Designing a helical minibinder for a bacterial nucleosidase

A protein surface that mixes greasy side chains with charges and exposed backbone sets a binder two tasks at once: covering the hydrocarbon, and compensating any polar group it cuts off from water. The site considered here, on 5'-methylthioadenosine/S-adenosylhomocysteine nucleosidase from Yersinia pseudotuberculosis serotype O:3, offered such a mixture across its helices and neighboring loops. All structures and outcomes below were computed rather than measured, so every statement about binding is a prediction from a modeled interface.

Target sequence: MKVGIIGAMEEEVTLLRDRIENRQTLARAGCEIYTGQLNGIDVALLKSGIGKVAAAMGTTLLLEHCQPDLVINTGSAGGLASSLKVGDIVVSNEVRYHDADVTAFGYEPGQMAGCPAAFVADEDLIALAENCIQQLKLNAVRGLICSGDAFINGAEPLARIRAAFPTVAAVEMEAAAIGHVCYLFNTPFVVVRAISDVADQASHLSFEEFLVVAAKQSTLMIEAMLTTLAQRG

Starting minibinder, 86 residues: SLELNPELMEVLQDFLDDYRKDSKLAEGDPEALDEMNRIFRKFGKVENKAVLSDDDDEVEDYIEELGDIREEFQDYAREWKKRAGQ

Structure prediction before any mutation:
Amino acid sequence: MKVGIIGAMEEEVTLLRDRIENRQTLARAGCEIYTGQLNGIDVALLKSGIGKVAAAMGTTLLLEHCQPDLVINTGSAGGLASSLKVGDIVVSNEVRYHDADVTAFGYEPGQMAGCPAAFVADEDLIALAENCIQQLKLNAVRGLICSGDAFINGAEPLARIRAAFPTVAAVEMEAAAIGHVCYLFNTPFVVVRAISDVADQASHLSFEEFLVVAAKQSTLMIEAMLTTLAQRG
Amino acid sequence: SLELNPELMEVLQDFLDDYRKDSKLAEGDPEALDEMNRIFRKFGKVENKAVLSDDDDEVEDYIEELGDIREEFQDYAREWKKRAGQ
Repeated sequence: MKVGIIGAMEEEVTLLRDRIENRQTLARAGCEIYTGQLNGIDVALLKSGIGKVAAAMGTTLLLEHCQPDLVINTGSAGGLASSLKVGDIVVSNEVRYHDADVTAFGYEPGQMAGCPAAFVADEDLIALAENCIQQLKLNAVRGLICSGDAFINGAEPLARIRAAFPTVAAVEMEAAAIGHVCYLFNTPFVVVRAISDVADQASHLSFEEFLVVAAKQSTLMIEAMLTTLAQRG
Repeated sequence: SLELNPELMEVLQDFLDDYRKDSKLAEGDPEALDEMNRIFRKFGKVENKAVLSDDDDEVEDYIEELGDIREEFQDYAREWKKRAGQ
């Protein structure tokens, strides 16, 4: 079994990368892929860069070059569900773009032409993440994660997203692009991110100051999931 | 260890709750928000040091320092509320 792990930023991947045994690095097109073993499982860890294009390109390179059996997207997110606080976990049921609009041609908000309205996360991976959350006694929400090439930090963009996607639990900038590529490659995926901010007037300060907190929490989840997967093999 | 100290997370959540409540009340007062944000960044710097430390004694010292910064925020917010009639 080989597990693909995707984070956008150095802070989101560095703790996992430092724990990879027999680590090798491939650098290509602004992406870095680190391969080796983590908790007894073969891993391919991608640092993709921020945003939809970087994530889609990096995910494609990861899937073609490393051929992982599954993908976990790690990192930080802005919490929109009322129970989410900094350091809490969000797990994807599905991911959607909040900044795609082809509705003039009869598509749903966020639906790209020729695509499903949402990219659905793998049920077994969701169950794995939820079991780890329970064992670690973490506060978490499972739900819709929306992506776009914008940092959401105010009432107006937030209201627009909530109106179009009433069940949205969290926002970030890569997950839908990752899910989209995984859909095209028929690769199971899940998003497991930690909250760095709550998309309000404090979000840019909260993100800047507590990205390390979020990164540590998401890394804790990824390592627990890998340990459980290793025990099943 | 990747696990975060529970006391550290408690002081973080308490401070964030204080900040979000009082900074919302202070919307429209740029000078008040500037001072609240200065204290927020001061808190964040110490929190990050505590999160990255492997030394239990350092973490304990940082938690105490974070408590002091929270008190600094509470003292400022209290005085601001008196002036603003909040």

In the starting model, the binder's first helix laid Met9, Leu12 and Leu16 across a patch formed by target Val86, Phe210 and Val213, while binder Gln13 hydrogen-bonded to the backbone of that same Val86. From the second helix, Phe40 covered target Leu205, Ser206, Glu209 and Phe210, and Asn48 hydrogen-bonded to the backbone of target Glu209. A script chose the edits and applied them to the best design so far, called the template.

Following p.Arg20Tyr, the complex showed improved predicted binding. Arg20, on the binder's first helix, had only grazed target Val198, Asp200 and Gln201, whereas tyrosine settled against Val198. An aromatic ring plausibly made a better neighbor for valine than a flexible, charged side chain. Although binder Leu12 lost its contact with target Val213, and binder Val51 with target Val212, this variant became the template.

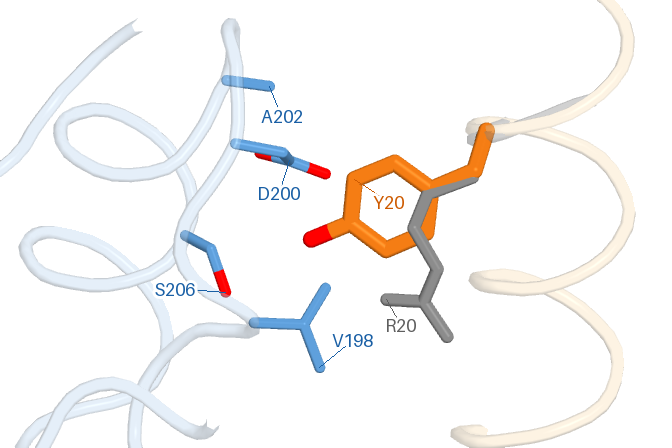
The p.Arg20Tyr edit, with the old side chain in gray, the new one in orange, and target Val198, Asp200, Ala202 and Ser206 in blue. The close-ups each come from a single predicted structure, whose polar contacts are dashed; some don't hold up in repeat predictions, and the text doesn't count them.

The predicted binding verdict for p.Met9Ile + p.Phe40Leu was an improvement. Both new side chains touched less: Ile9 only brushed target Val213 and Gln217, and Leu40 kept target Leu205 and Phe210 while giving up Ser206 and Glu209. Elsewhere, however, binder Leu12 regained target Val213, binder Gln13 added a hydrogen bond to target Asp88, and binder Asp17 formed a salt bridge with target Lys85. The pair may have let the first helix seat better, though neither edit was tested alone. Both were carried forward.

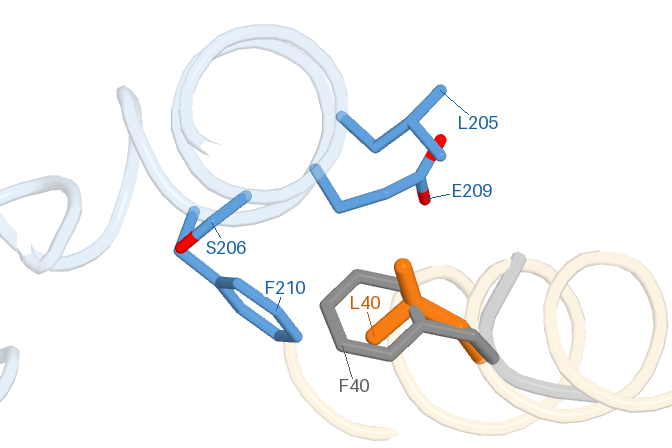
The p.Phe40Leu edit beside target Leu205, Ser206, Glu209 and Phe210.

According to the structural model, p.Gly44Ala + p.Lys82Arg left binding about the same. Alanine's methyl group, on the second helix, rested on target Glu209 and Phe210, which glycine had scarcely reached. Position 82, on the third helix, had no stable contact with either side chain. Losses elsewhere, including binder Glu47 against target Phe210, may have offset the new packing. The template stayed as it was.

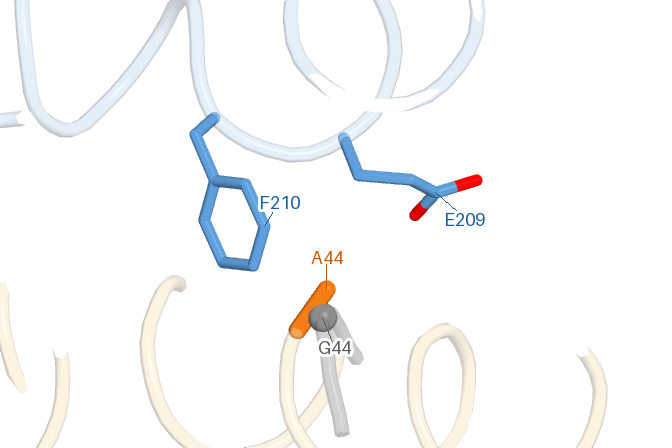
The p.Gly44Ala edit beside target Glu209 and Phe210.

Following p.Glu47Leu, the modeled complex showed impaired binding, and the edit was dropped. Leucine at this second-helix position touched target Phe210 and Val213, just as glutamate had. Some packing was gained elsewhere, while binder Tyr20 left target Val198. The contacts did not clearly explain the decline, but hydrophobic neighbors were evidently no guarantee that a hydrophobic replacement would help.

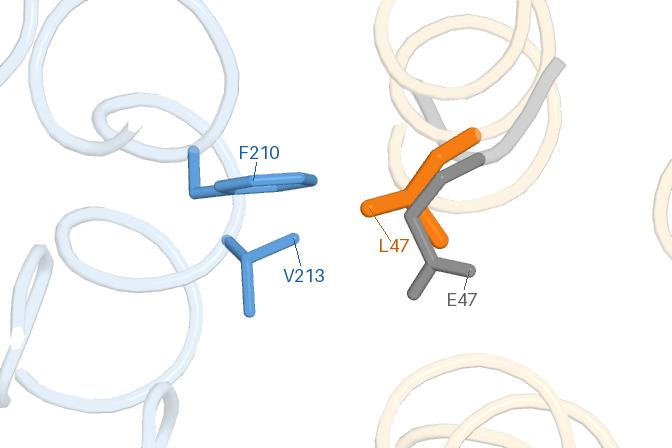
The p.Glu47Leu edit with target Phe210 and Val213.

For p.Asp17Tyr + p.Leu40Phe + p.Asn48Tyr, the computed verdict was much worse binding. Tyr17 had no lasting contact to replace the salt bridge to target Lys85, and Phe40 reached target Leu205 but missed Phe210. Tyr48 leaned on target Val212 in place of the hydrogen bond to the Glu209 backbone. Losing polar links on both helices was a likely cost, although the edits could not be separated. None was kept.

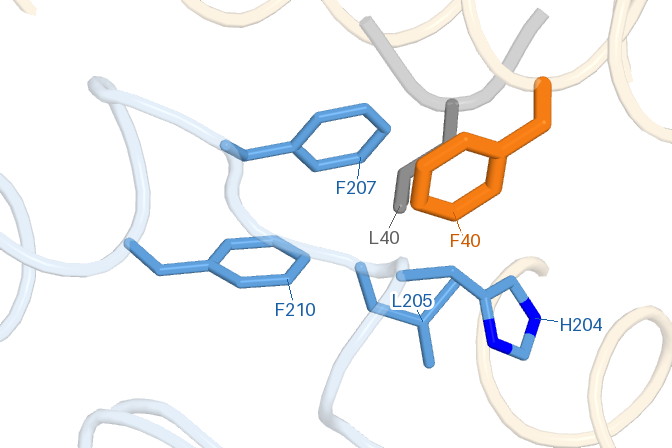
The p.Leu40Phe edit with target His204, Leu205, Phe207 and Phe210.

According to the model, p.Leu2Lys + p.Leu12Gly + p.Leu16Lys greatly decreased binding. The variant could not be placed reliably on the target and was discarded. In the template, binder Leu2 had touched target Thr219, Leu220 and Glu223, while binder Leu12 and Leu16 covered the patch around target Phe210. Glycine offers no side chain and tends to destabilize helices, and lysine is costly to bury, so the first helix probably lost its hydrophobic footing.

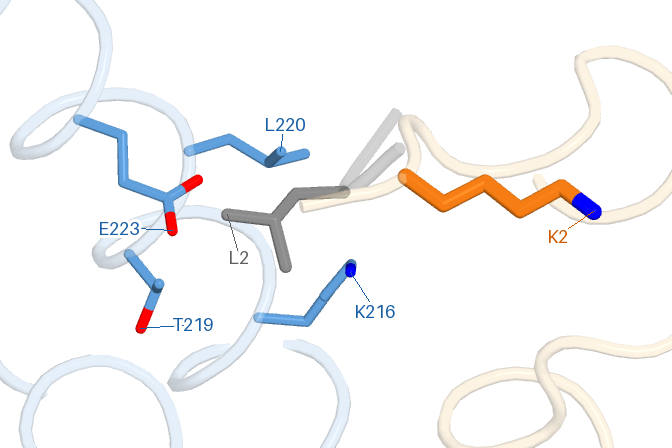
The p.Leu2Lys edit with target Lys216, Thr219, Leu220 and Glu223.

Following p.Gln13Ile, the complex showed severely impaired predicted binding. Isoleucine still lay against target Lys85, but its hydrocarbon side chain could not reproduce glutamine's hydrogen bonds to the target's Val86 backbone and Asp88. Binder Tyr20 also lost a hydrogen bond to target Ser206. As a lone edit, this was good evidence that the target's loop and adjoining strand favored a polar partner here. Gln13 stayed.

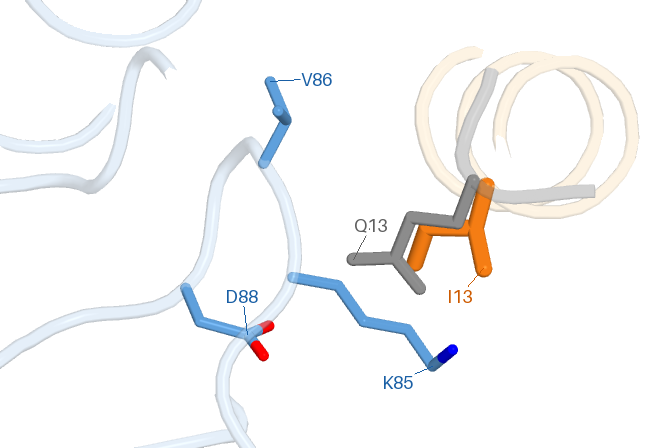
The p.Gln13Ile edit facing target Lys85, Val86 and Asp88.

The verdict on p.Gly44Ala alone was that predicted binding held steady. Alanine again met target Glu209 and Phe210, while binder Glu3, Tyr20 and Arg41 lost their respective contacts with target Leu220, Val198 and Glu209. There seemed to be room for a methyl group but no net benefit from it, and the template was unchanged.

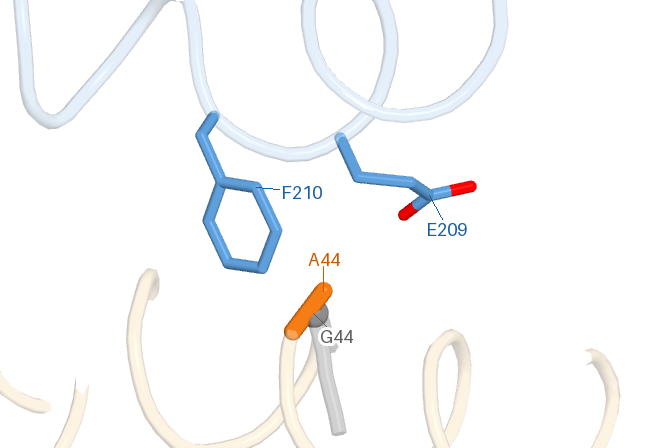
The p.Gly44Ala edit next to target Glu209 and Phe210.

According to the structural model, p.Asn5His left binding essentially unaffected. Neither side chain engaged the target consistently from this spot near the binder's amino terminus, which fitted the neutral result. The edit was not adopted.

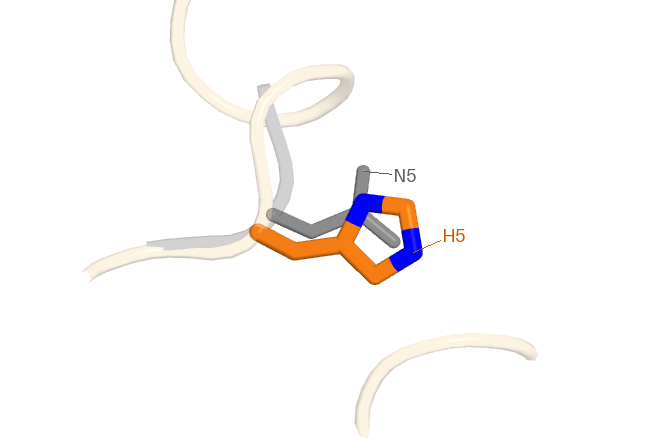
The p.Asn5His edit, with no target residue near enough to draw.

Following p.Leu12Trp + p.Leu40Val, modeled binding was sharply impaired. Trp12 spread over target Val86, Gly87 and Val213 and hydrogen-bonded to the Val86 backbone, while the shorter Val40 retained only target Leu205. Both positions thereby lost target Phe210, and binder Asn48 lost its bond to the backbone of target Glu209. The new contacts apparently could not make up for those displaced, and both leucines remained in the template.

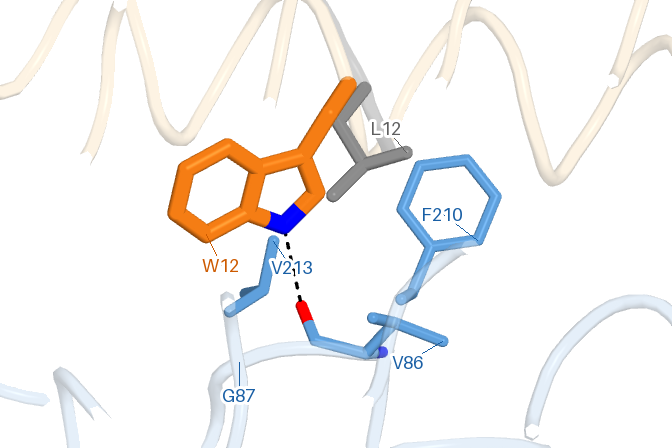
The p.Leu12Trp edit among target Val86, Gly87, Phe210 and Val213.

The computed verdict for p.Glu3Ser + p.Gln13Arg + p.Leu40Phe was worse binding. Ser3 traded packing against target Leu220 for a hydrogen bond from its own backbone to target Lys216. Arg13 kept the bond to target Val86 and formed a salt bridge with Asp88, and Phe40 recovered its original broad footprint. These looked like gains, but binder Asp17 lost its salt bridge to target Lys85, and binder Tyr20 its bond to target Ser206. A new positive charge beside that lysine may have contributed. The variant was set aside.

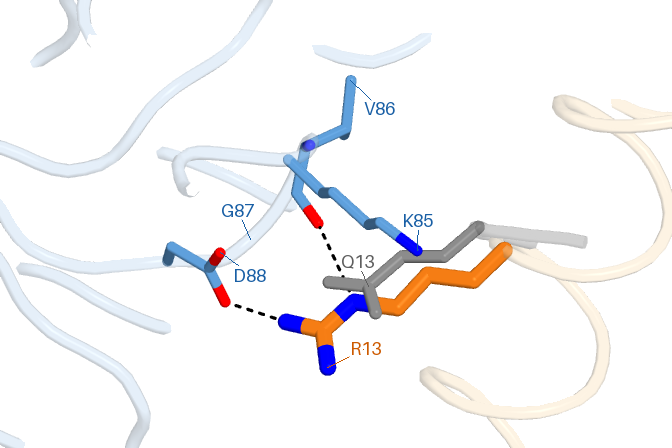
The p.Gln13Arg edit with target Lys85, Val86, Gly87 and Asp88.

According to the model, p.Leu2Tyr + p.Leu12Phe + p.Phe43Leu decreased binding by a wide margin, and no dependable arrangement of the complex emerged. Binder Leu12 and Phe43 had both rested on target Phe210, from different helices, while binder Leu2 lay farther off by target Leu220. Enlarging one neighbor of the target's ring and shrinking another may have spoiled the fit, even though both stayed hydrophobic. The template was retained.

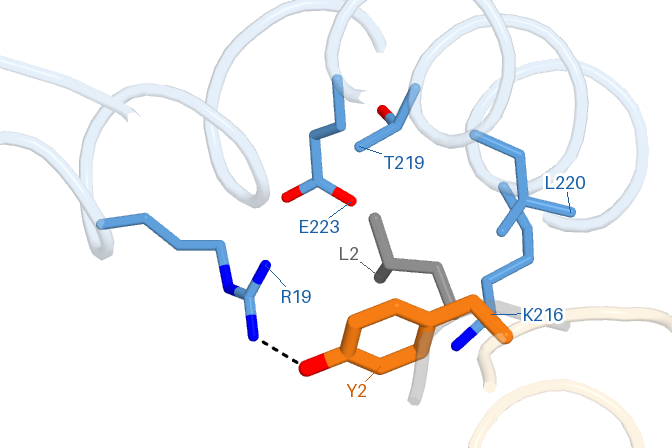
The p.Leu2Tyr edit with target Arg19, Lys216, Thr219, Leu220 and Glu223.

Following p.Leu52Met, the complex showed roughly unchanged predicted binding. Near the end of the second helix, methionine touched target Val212 as leucine had, suggesting that either medium-sized hydrophobic side chain could serve. Leucine stayed in place.

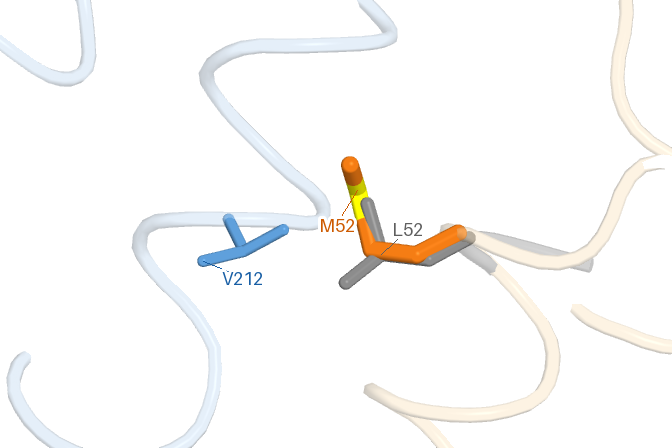
The p.Leu52Met edit beside target Val212.

For p.Glu3Phe + p.Asp17Gln + p.Asn48Leu, the predicted verdict was far weaker binding. Phe3 preserved the contact with target Leu220, but neutral Gln17 no longer held target Lys85, and Leu48 exchanged the hydrogen bond to the backbone of target Glu209 for contact with Val212. The same polar links had vanished with tyrosines at binder positions 17 and 48, strengthening the inference that at least one mattered. These edits were discarded.

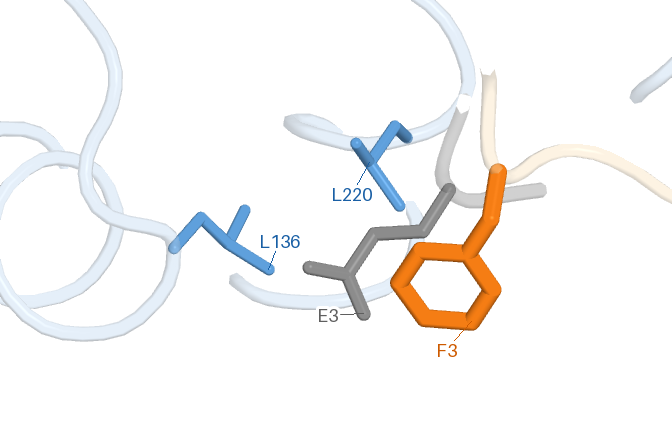
The p.Glu3Phe edit with target Leu136 and Leu220.

According to the structural model, p.Pro6Ile + p.Gly44Ala + p.Asp54Glu increased binding. Pro6 had made no stable contact from the first helix, whereas Ile6 lay against target Lys137, whose long side chain offers hydrocarbon as well as charge. Ala44 met target Glu209 and Phe210 as before, and loop position 54 remained unengaged.

The binder's amino-terminal contacts also rearranged: Leu2 left target Thr219, Leu220 and Glu223 for Leu136, and binder Asn5 gained a hydrogen bond to target Gln217. Since alanine alone had been neutral, replacing the rigid proline was a plausible explanation, but no variant isolated it. All three edits entered the template.

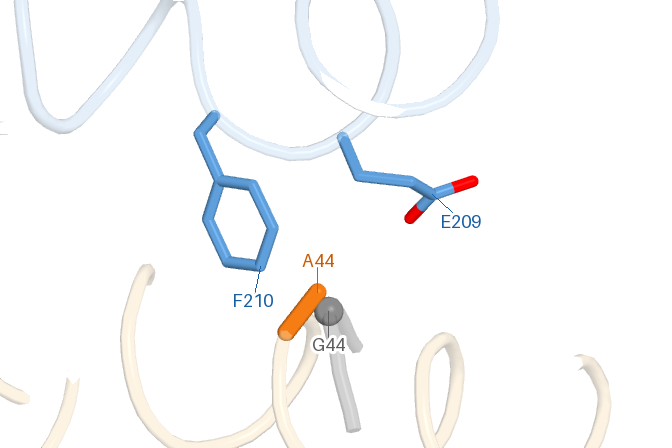
The p.Gly44Ala edit shown with target Glu209 and Phe210.

Following p.Leu16Ile + p.Asn48Trp, predicted binding was greatly impaired, with no trustworthy placement of the binder. Leu16 had covered target Val86 and Phe210, and Asn48 had bonded to the backbone of target Glu209 while touching Val212. Isoleucine branches closer to the backbone than leucine, and tryptophan is far bulkier than asparagine, so either might have disrupted the fit. Neither was kept.

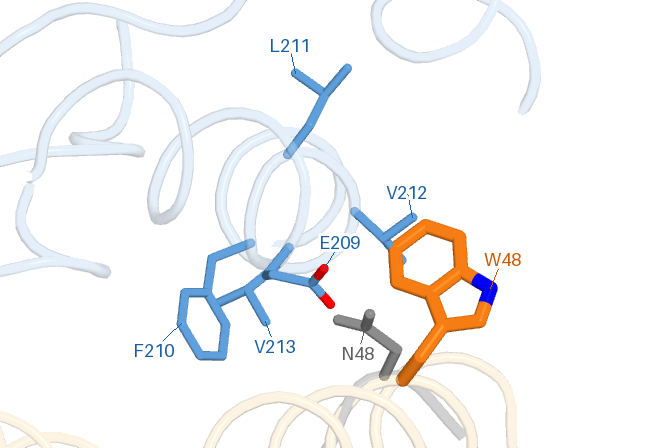
The p.Asn48Trp edit, laid onto the template's pose, with target Glu209, Phe210, Leu211, Val212 and Val213.

The modeled verdict for p.Gln13Arg + p.Glu47Tyr was much worse binding. Arg13 again formed a salt bridge with target Asp88, but this time lost the hydrogen bond to the Val86 backbone. Tyr47 pressed against target Val213, which glutamate had only skimmed in this template. Other replacements at each position had already lowered predicted binding on their own, so either edit could have contributed, and the template stood.

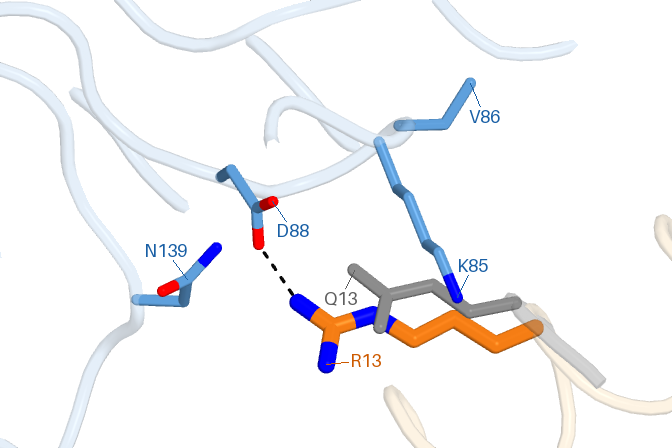
The p.Gln13Arg edit with target Lys85, Val86, Asp88 and Asn139.

According to the model, p.Leu16Lys + p.Glu27Leu + p.Ala44Ser strongly decreased binding, leaving the bound geometry too uncertain to interpret. Binder Glu27 had sat in a loop without a steady partner, and Ala44 had touched target Glu209 and Phe210. The likeliest cause was lysine's charge at a position facing target Val86 and Phe210, though that edit was never tested alone. The variant was dropped.

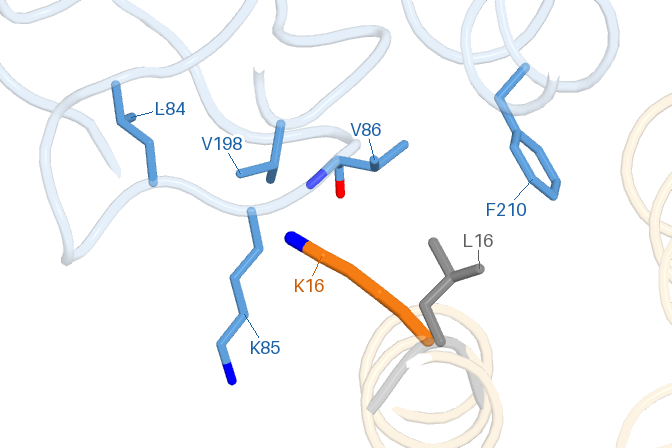
The p.Leu16Lys edit, laid onto the template's pose, with target Leu84, Lys85, Val86, Val198 and Phe210.

The best design overall carried p.Pro6Ile + p.Met9Ile + p.Arg20Tyr + p.Phe40Leu + p.Gly44Ala + p.Asp54Glu. It was predicted to bind far better than the starting design, and its interface was modeled with confidence.

Final sequence: SLELNIELIEVLQDFLDDYYKDSKLAEGDPEALDEMNRILRKFAKVENKAVLSEDDDEVEDYIEELGDIREEFQDYAREWKKRAGQ

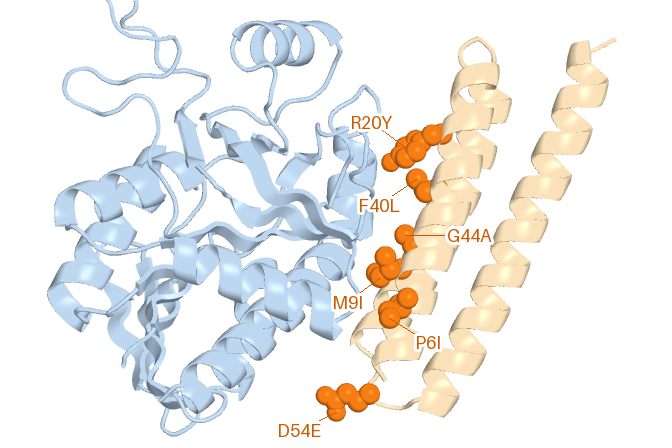
The whole final complex, with the target in pale blue, the binder in pale orange and the side chains that differ from the start as orange spheres.

Against this target, the predictions favored a hydrophobic center of moderately sized side chains, with binder leucines at 12, 16 and 40 surrounding target Phe210 and reaching Val213, Val86 and Leu205. Around it they favored specific polar partners. The clearest was binder Gln13, bonding to the target's Val86 backbone and Asp88. Binder Asp17 opposite target Lys85, and binder Asn48 at the backbone of target Glu209, also appeared valuable, although their support, like that for the leucines, came only from combined edits.

Toward the edges, the models preferred tyrosine to arginine at binder position 20, even though its contact with target Val198 did not persist in the final complex. Isoleucines at 6 and 9 belonged to improved variants, while alanine at 44 and methionine at 52 were tolerated. The predictions argued against leucine in place of Glu47, against charge, glycine or larger rings in place of the central leucines, and against trading the binder's hydrogen-bonding amides for more hydrophobic contact.